# Side-chain swaps in a minibinder against a YdhG-like protein

Target, a YdhG-like domain-containing protein from Bacillota (possibly a single domain of it): MTQTNPIDDYIKQQDPRHQANLNAVRGTIRRELPDATEKIAWAMPTWWDKRNIIHFAAAKKHIGIYPGPAAVAHFSGDLTKRGLKFSKGAIQIPYGDDLPLDLIAAIACWCREQ

Starting minibinder, 90 residues: SKYYKDKEVLYKVVKKKMKKVYKKYFVKKVKNPKNKEYAKDFYDELVSMLDKGEPVDDILQFLEIGELMAEAFGSDKAVKEIEEIIELAE

Folding the sequences together gives this model.
């Protein structure tokens, strides 16, 4: 039996056109959270260490990043400068060739240290 | 106090509206067994948070997770109805 990560399994089930973007987001968050448990909660890829740290999910036209409301508030200036849509606890990353992986890494790092 | 009284009324409204969303879009429309389980776990946790009187900001964040789950299930109508509930609670 091949041991597979549940986030790998999640990504394989998504639209093939989006899988490269989803893998890039997963790789970026994993790099910042190497000690967190990778699992699925509420149908979403989740990083967990004593609490849910950050989630992402594949939506039809964007990747949702769910770092919690404190993180969104903290990064709201950067989100606005980059023209990214966000709500109180959620950030929308359009699929494309130029993902803001530096920002996603910074958000994951910030969430880890809270 | 006013906040406890307002919060209690708000949470009863949110609970009633989300029960309708859950039954109409998640129980009735979702066919994948794992997705049914995720939806149930979400709904049970939401009810628990509301019953415990968790902070409004935590409820709002959790409703946005429900919105994501509805989007992942392909239910634009559930997304819209959850957004309306979020707006009511803000």
């Amino acid at each position: 039996m091949t041991q597979t990560n549940p986030i790998d399994d999640y990504i394989k089930q998504q639209d093939p056109r989006h899988q490269a973007n989803l893998n890039a987001v997963r790789g970026t968050i994993r790099r910042e959270l190497p000690d967190a448990t990778e699992k699925i909660a509420w149908a979403m890829p989740t990083w967990w260490d004593k609490r849910n740290i950050i989630h992402f999910a594949a939506a039809k036209k964007h990747i949702g990043i769910y770092p919690g409301p404190a993180a969104v508030a903290h990064f709201s200036g950067d989100l606005t400068k980059r023209g990214l849509k966000f709500s109180k606890g959620a950030i929308q990353i359009p699929y494309g060739d130029d993902l803001p992986l530096d920002l996603i890494a910074a958000i994951a790092c910030w969430c880890r240290e809270q | 106090s006013k906040y406890y009284k307002d919060k209690e009324v708000l949470y009863k409204v949110v609970k009633k509206k989300m029960k309708k969303v859950y039954k109409k879009y998640f129980v009735k429309k979702v066919k994948n067994p794992k997705n049914k389980e995720y939806a149930k776990d979400f709904y049970d946790e939401l009810v628990s948070m509301l019953d415990k009187g968790e902070p409004v900001d935590d409820i709002l964040q959790f409703l946005e997770i429900g919105e994501l789950m509805a989007e992942a299930f392909g239910s634009d109508k559930a997304v819209k109805e959850i957004e309306e509930i979020i707006e009511l609670a803000e």

The site on the target combines strand residues I40, M44 and Y66, loop residues W42, A43, G68 and S87 to A90, and P69 in a helix. At the start, binder helix 2 places Y38 and F42 against target W42. Binder helix 3 meets the same tryptophan with F62, I65 and M69, while its polar D57, Q61 and E64 face target G68, P69, S87 and K88.

All structures and binding outcomes here are predicted, and none is measured. Each round makes one swap in the template, the best binder so far, and only a swap that improves on it is carried forward.

## Round 1: D41E

Binder D41, on helix 2, only grazes target W42. Lengthening it to glutamate leaves predicted affinity about the same. E41 stays marginal. Elsewhere, binder D58 meets target K88, while binder D57 loses its salt bridge to that lysine and binder E64 its hydrogen bond to target S87, with no evident net cost.

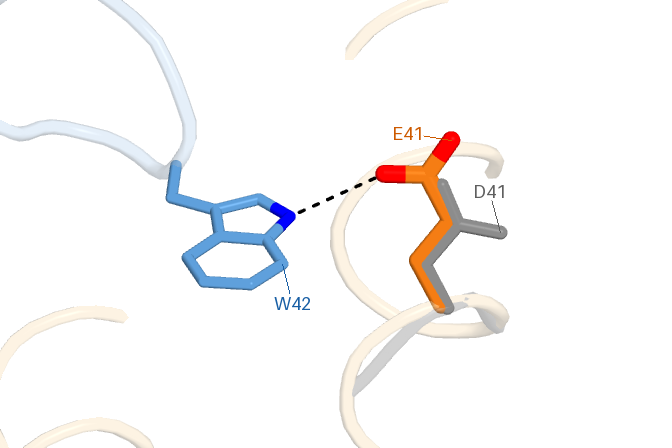
D41E beside target W42, with the old binder laid onto the new pose; old side chains are gray, new ones orange and target residues blue. Throughout, dashed lines are the polar contacts of just the one model drawn; the description keeps to bonds found in a majority of the models.

## Round 2: Y38R

Arginine replaces binder Y38, whose ring lies against target I40, W42 and A43. The variant scores below the template. It cannot be placed reliably on the target, so its contacts are unknown. A flexible, charged chain is probably a poor substitute for a ring on this nonpolar patch.

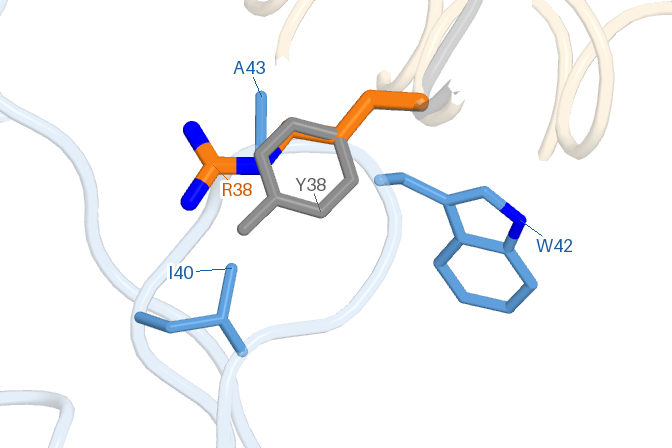
Y38R with target I40, W42 and A43, the variant laid onto the earlier design's pose.

## Round 3: F62M

On helix 3, binder F62 rests against target W42 and is swapped for methionine. Predicted affinity increases sharply, and F62M enters the template. M62 still meets the tryptophan, binder E45 now joins it there, and binder Q61 gains a hydrogen bond to the backbone of target G68. A pliable nonpolar chain may fit around the indole better than a rigid ring, letting both helices settle.

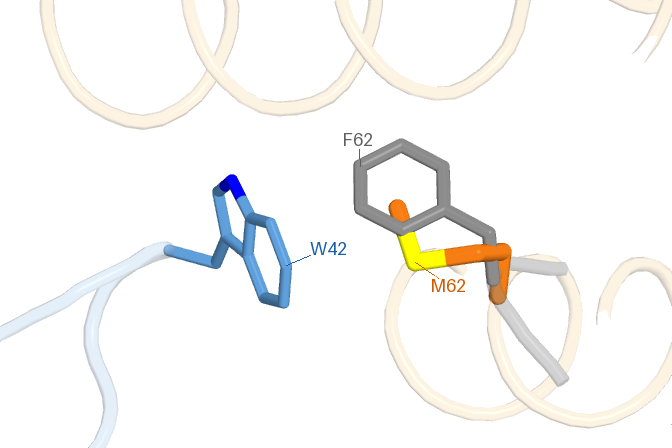
F62M and target W42.

## Round 4: Y38E

Binder Y38, still covering target I40, W42 and A43, becomes glutamate. The modelled interaction gets much weaker.

E38 touches target W42 and hydrogen-bonds to its backbone, but leaves I40 and A43, and the binder shifts. Binder D58 reaches target K88, and binder Q61 reaches target Y66 and A90. However, the hydrogen bonds to target G68 and S87 disappear, as does the contact between binder D57 and target P69. The new contacts apparently cannot repay the lost nonpolar cover and disturbed polar bonds.

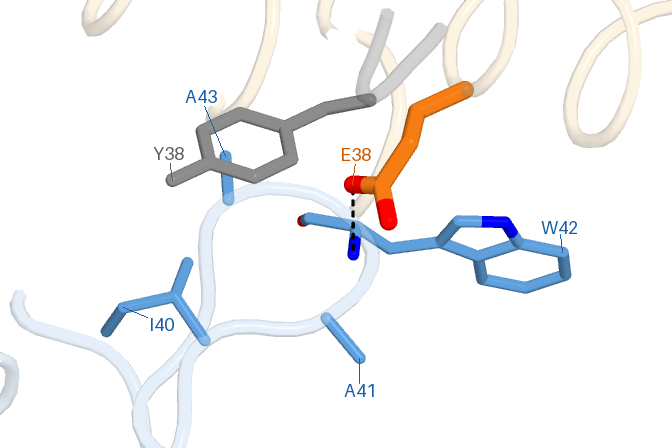
Y38E with target I40, A41, W42 and A43.

## Round 5: M62S

Small, polar serine takes the place of binder M62, which leans on target W42. This swap is predicted to destabilize the complex severely. No dependable binding arrangement emerges, but serine is plausibly too short and too polar to cover the indole.

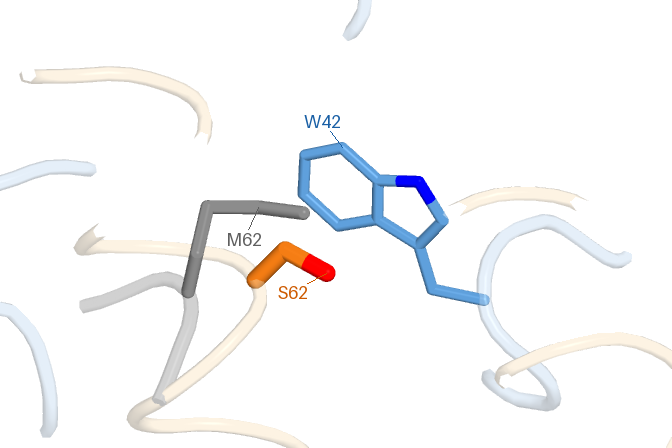
M62S beside target W42.

## Round 6: Y38F

Phenylalanine removes just the hydroxyl from binder Y38, the residue spanning target I40, W42 and A43. Predicted affinity decreases. F38 touches the same residues, so the contacts do not explain the drop. The ring's polar tip may matter, perhaps by suiting a partly solvent-exposed position.

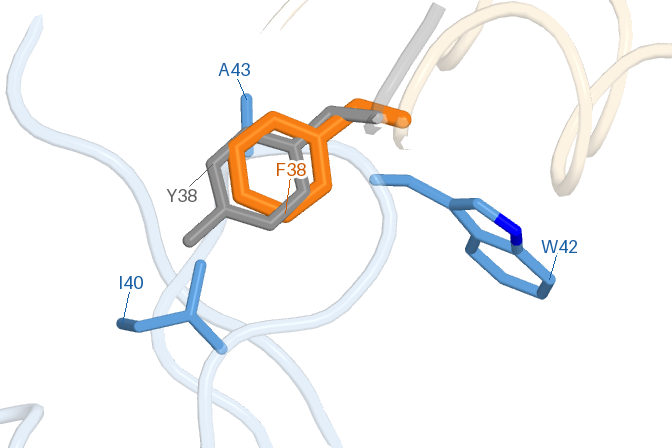
Y38F with target I40, W42 and A43.

## Round 7: L60I

Binder L60, on helix 3, just brushes target K88 and changes to its isomer, isoleucine. The variant is predicted to bind more tightly and becomes the template. I60 makes fuller contact with the lysine. Branching nearer the backbone probably puts nonpolar surface where the lysine's hydrocarbon stem can reach it.

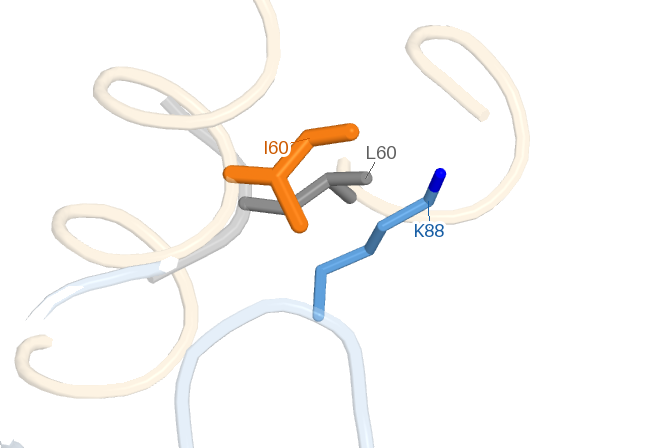
L60I and target K88.

## Round 8: D58L

Leucine, similar in shape but uncharged, replaces binder D58, which sits against target P69. The modelled interaction gets weaker. L58 keeps the proline contact and no other contact changes, leaving the cause unclear.

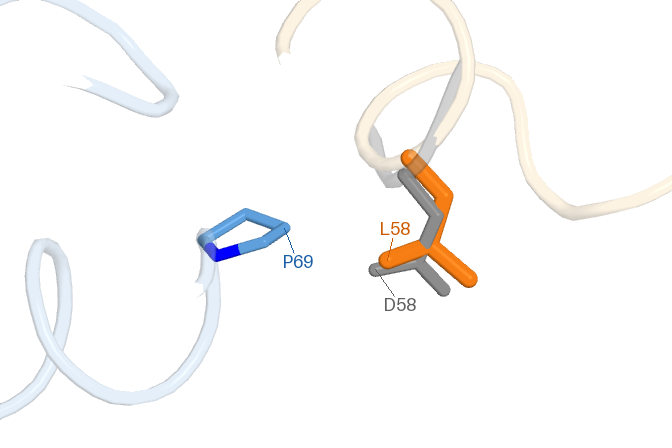
D58L beside target P69.

## Round 9: L68H

Binder L68, farther along helix 3, lies across target strand residues M44, A57 and Y66. With histidine here, the design scores above the template, and L68H is carried forward with F62M and L60I. H68 keeps target M44 and A57 but leaves Y66, while binder F73 gains a contact with target A43. The flat, more polar ring may fit this part of the strands better.

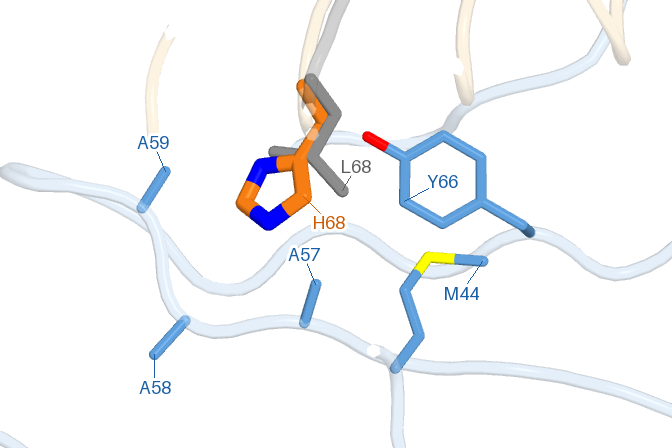
L68H with target M44, A57, A58, A59 and Y66.

## Round 10: Y38H

Histidine replaces binder Y38 over target I40, W42 and A43. Predicted affinity holds about level, so tyrosine stays. H38 preserves the same contacts. Histidine and tyrosine both pair an aromatic ring with a polar group, which could be why histidine is tolerated where phenylalanine, on an earlier template, is not.

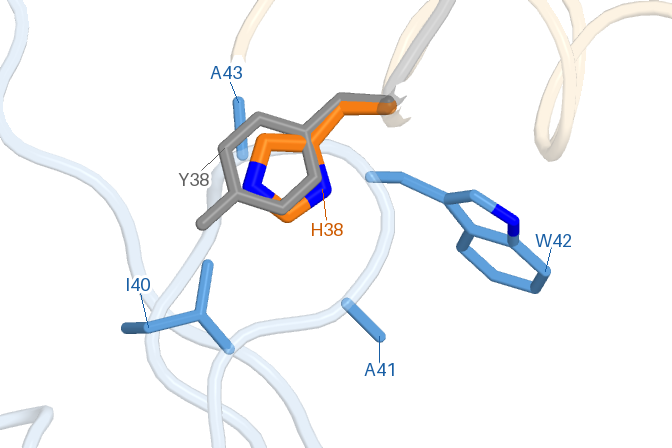
Y38H with target I40, A41, W42 and A43.

## Round 11: N35S

Binder N35, on helix 2, has no persistent partner on the target and becomes serine. The variant scores about even with the template. S35 also stays off the interface. Binder F73 loses its contact with target A43, suggesting that this contact contributes little.

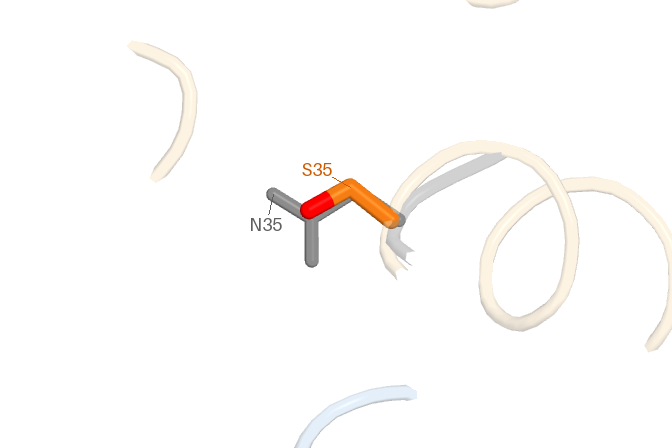
N35S, with no target residue near enough to draw.

## Round 12: Y38L

Swapping binder Y38 for leucine removes the ring that meets target I40, W42 and A43. The result is predicted to bind more weakly. L38 reaches only target A43, which binder F73 no longer touches. Hydrophobicity alone seems insufficient, since leucine lacks the length and flat face to span the patch.

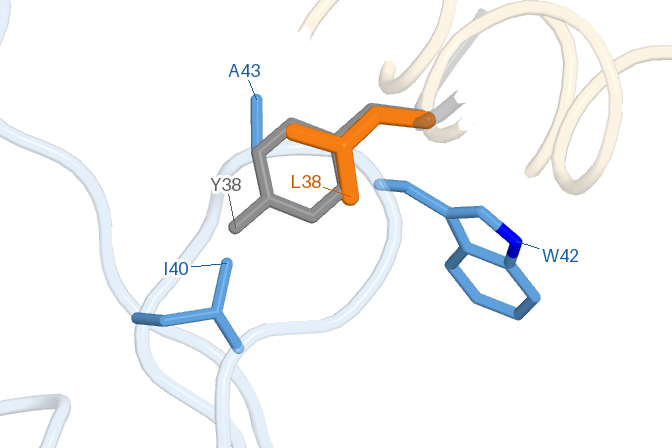
Y38L with target I40, W42 and A43.

## Round 13: D58M

In the current template, binder D58 only skims target P69. Methionine in its place makes no appreciable difference to the modelled interaction. M58 does lie more fully against the proline. Taken with D58L, this suggests that nonpolar contact from this position earns little.

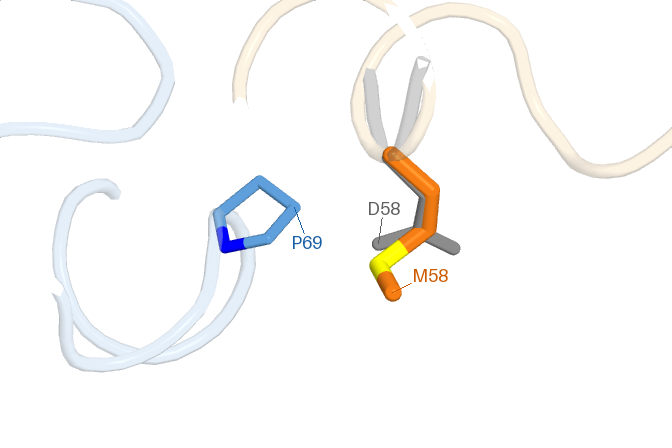
D58M and target P69.

## Round 14: E37K

Lysine reverses the charge of binder E37, a helix 2 residue without lasting target contact. Predicted affinity is essentially unchanged. K37 finds no partner either, and binder F73 again slips off target A43. The charge is probably too far from the site to matter.

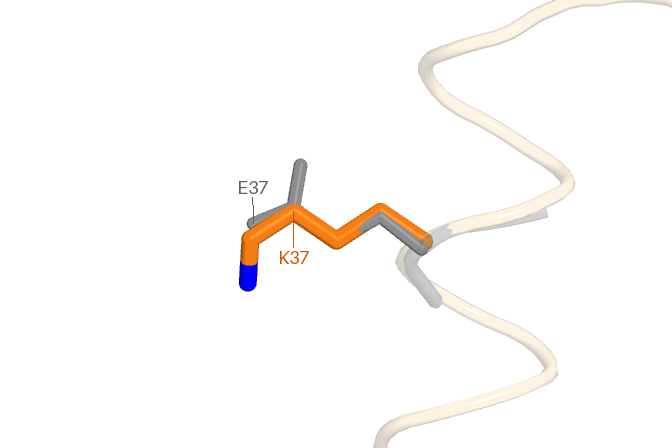
E37K, with no target residue in drawing range.

## Round 15: I65Y

Binder I65 sits on helix 3 among target W42, M44 and Y66, and is swapped for tyrosine. The design scores far below the template. Y65 keeps those neighbors and adds target H55, while binder F73 loses target A43. The contacts alone hardly explain so large a fall; the bulky, hydroxyl-bearing ring may strain a space suited to a compact nonpolar group.

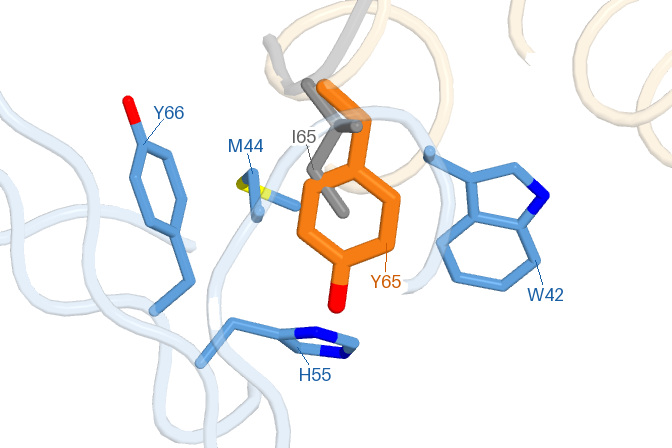
I65Y with target W42, M44, H55 and Y66.

## Round 16: E90D

The binder's C-terminal E90, in a loop, makes glancing contact with target K88. Shortened to aspartate, it gives about the same predicted affinity. D90 forms a salt bridge with the lysine, but an ion pair at a chain end is likely too mobile and solvated to add much.

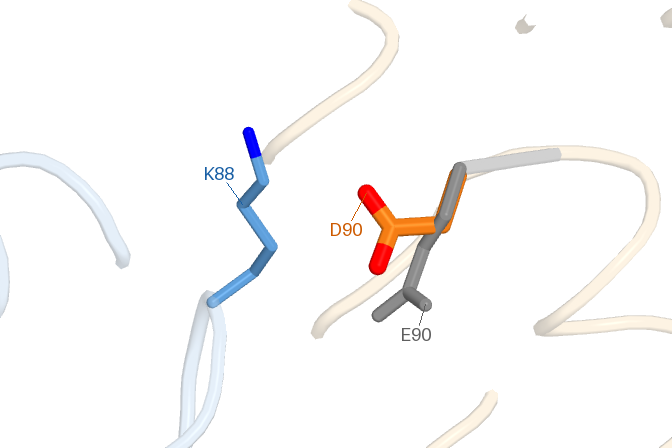
E90D beside target K88.

## Round 17: I65E

Glutamate replaces binder I65 next to target W42, M44 and Y66. Predicted affinity decreases steeply.

E65 touches target W42 and H55 and hydrogen-bonds to the histidine, but gives up M44 and Y66. The binder moves, bringing its H68 and E71 onto target Y66, with a hydrogen bond from E71. Binder D57 loses target P69 and its salt bridge to target K88, and binder I60 also leaves that lysine. The cost of burying a charge among nonpolar side chains probably drives the rearrangement.

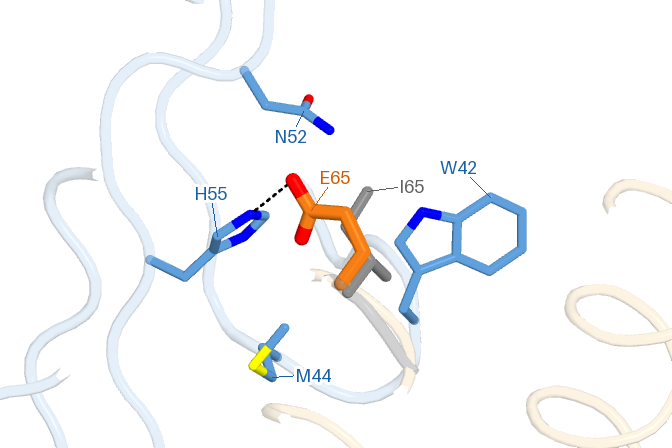
I65E with target W42, M44, N52 and H55, the old binder laid onto the new pose.

## Round 18: M62L

Binder M62, in contact with target W42, becomes leucine. The two designs score about alike, and methionine stays. L62 meets the tryptophan too. Alongside the phenylalanine and serine results, this points to a preference for a medium-sized, nonaromatic hydrophobic chain, with no special need for sulfur.

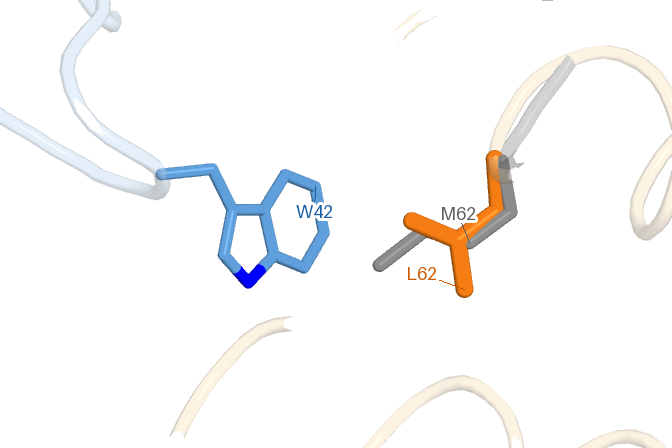
M62L and target W42.

## Round 19: D57E

Binder D57 touches target P69 and K88 and forms a salt bridge with the lysine. Extending it to glutamate leaves the modelled interaction about as strong as before. E57 keeps the proline but loses the lysine, so this salt bridge appears dispensable.

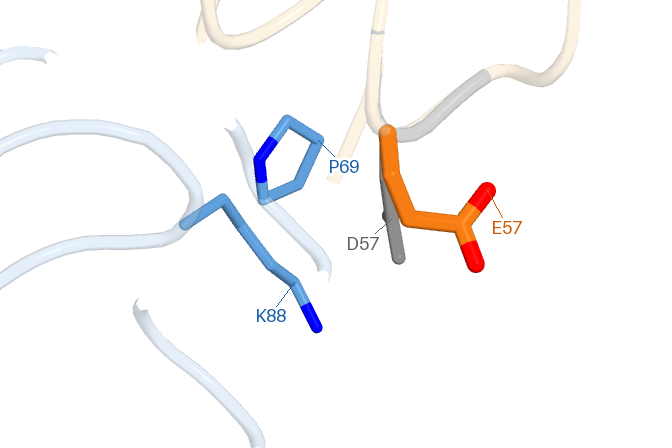
D57E with target P69 and K88.

## The final template: L60I, F62M and L68H

Best design overall: SKYYKDKEVLYKVVKKKMKKVYKKYFVKKVKNPKNKEYAKDFYDELVSMLDKGEPVDDIIQMLEIGEHMAEAFGSDKAVKEIEEIIELAE

This binder carries L60I, F62M and L68H, all on helix 3. It scores far above the starting design, with F62M the largest step, and its interface is predicted with confidence.

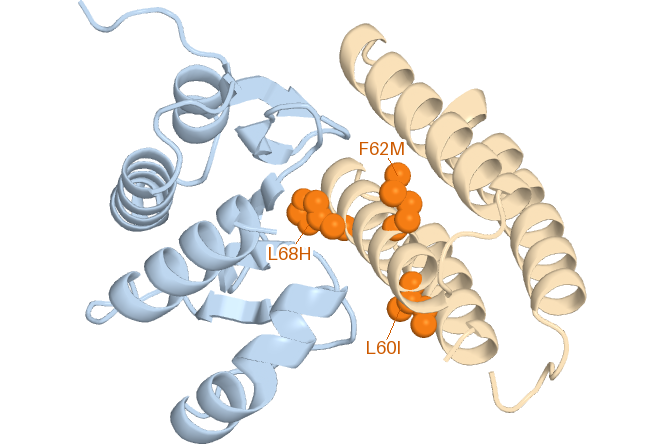
The final complex, with the target pale blue, the binder pale orange and the side chains changed by L60I, F62M and L68H as orange spheres.

## What this target wants

The predictions favor a binder that surrounds target W42, here with Y38, F42, E45, M62, I65 and M69. Binder position 38 does best with an aromatic ring bearing a polar group, tyrosine or histidine, spanning target I40, W42 and A43. Binder position 62 prefers methionine or leucine, and position 65 favors compact, nonpolar isoleucine against target W42, M44 and Y66.

Around this core, the models prefer isoleucine to leucine at binder position 60, against target K88, and histidine to leucine at position 68, against target M44 and A57. Binder Q61 hydrogen-bonds to the backbone of target G68, and binder E64 to target S87 and the backbone of G89 and A90, though neither is tested by a swap.

The predictions argue against charged or purely hydrophobic side chains at binder position 38, phenylalanine or serine at 62, tyrosine or glutamate at 65, and leucine at 58. They respond little to swaps off the interface or to salt bridges made or broken at target K88. Overall, they favor side chains whose shape and polarity fit the surface around target W42 over ones that merely add contacts.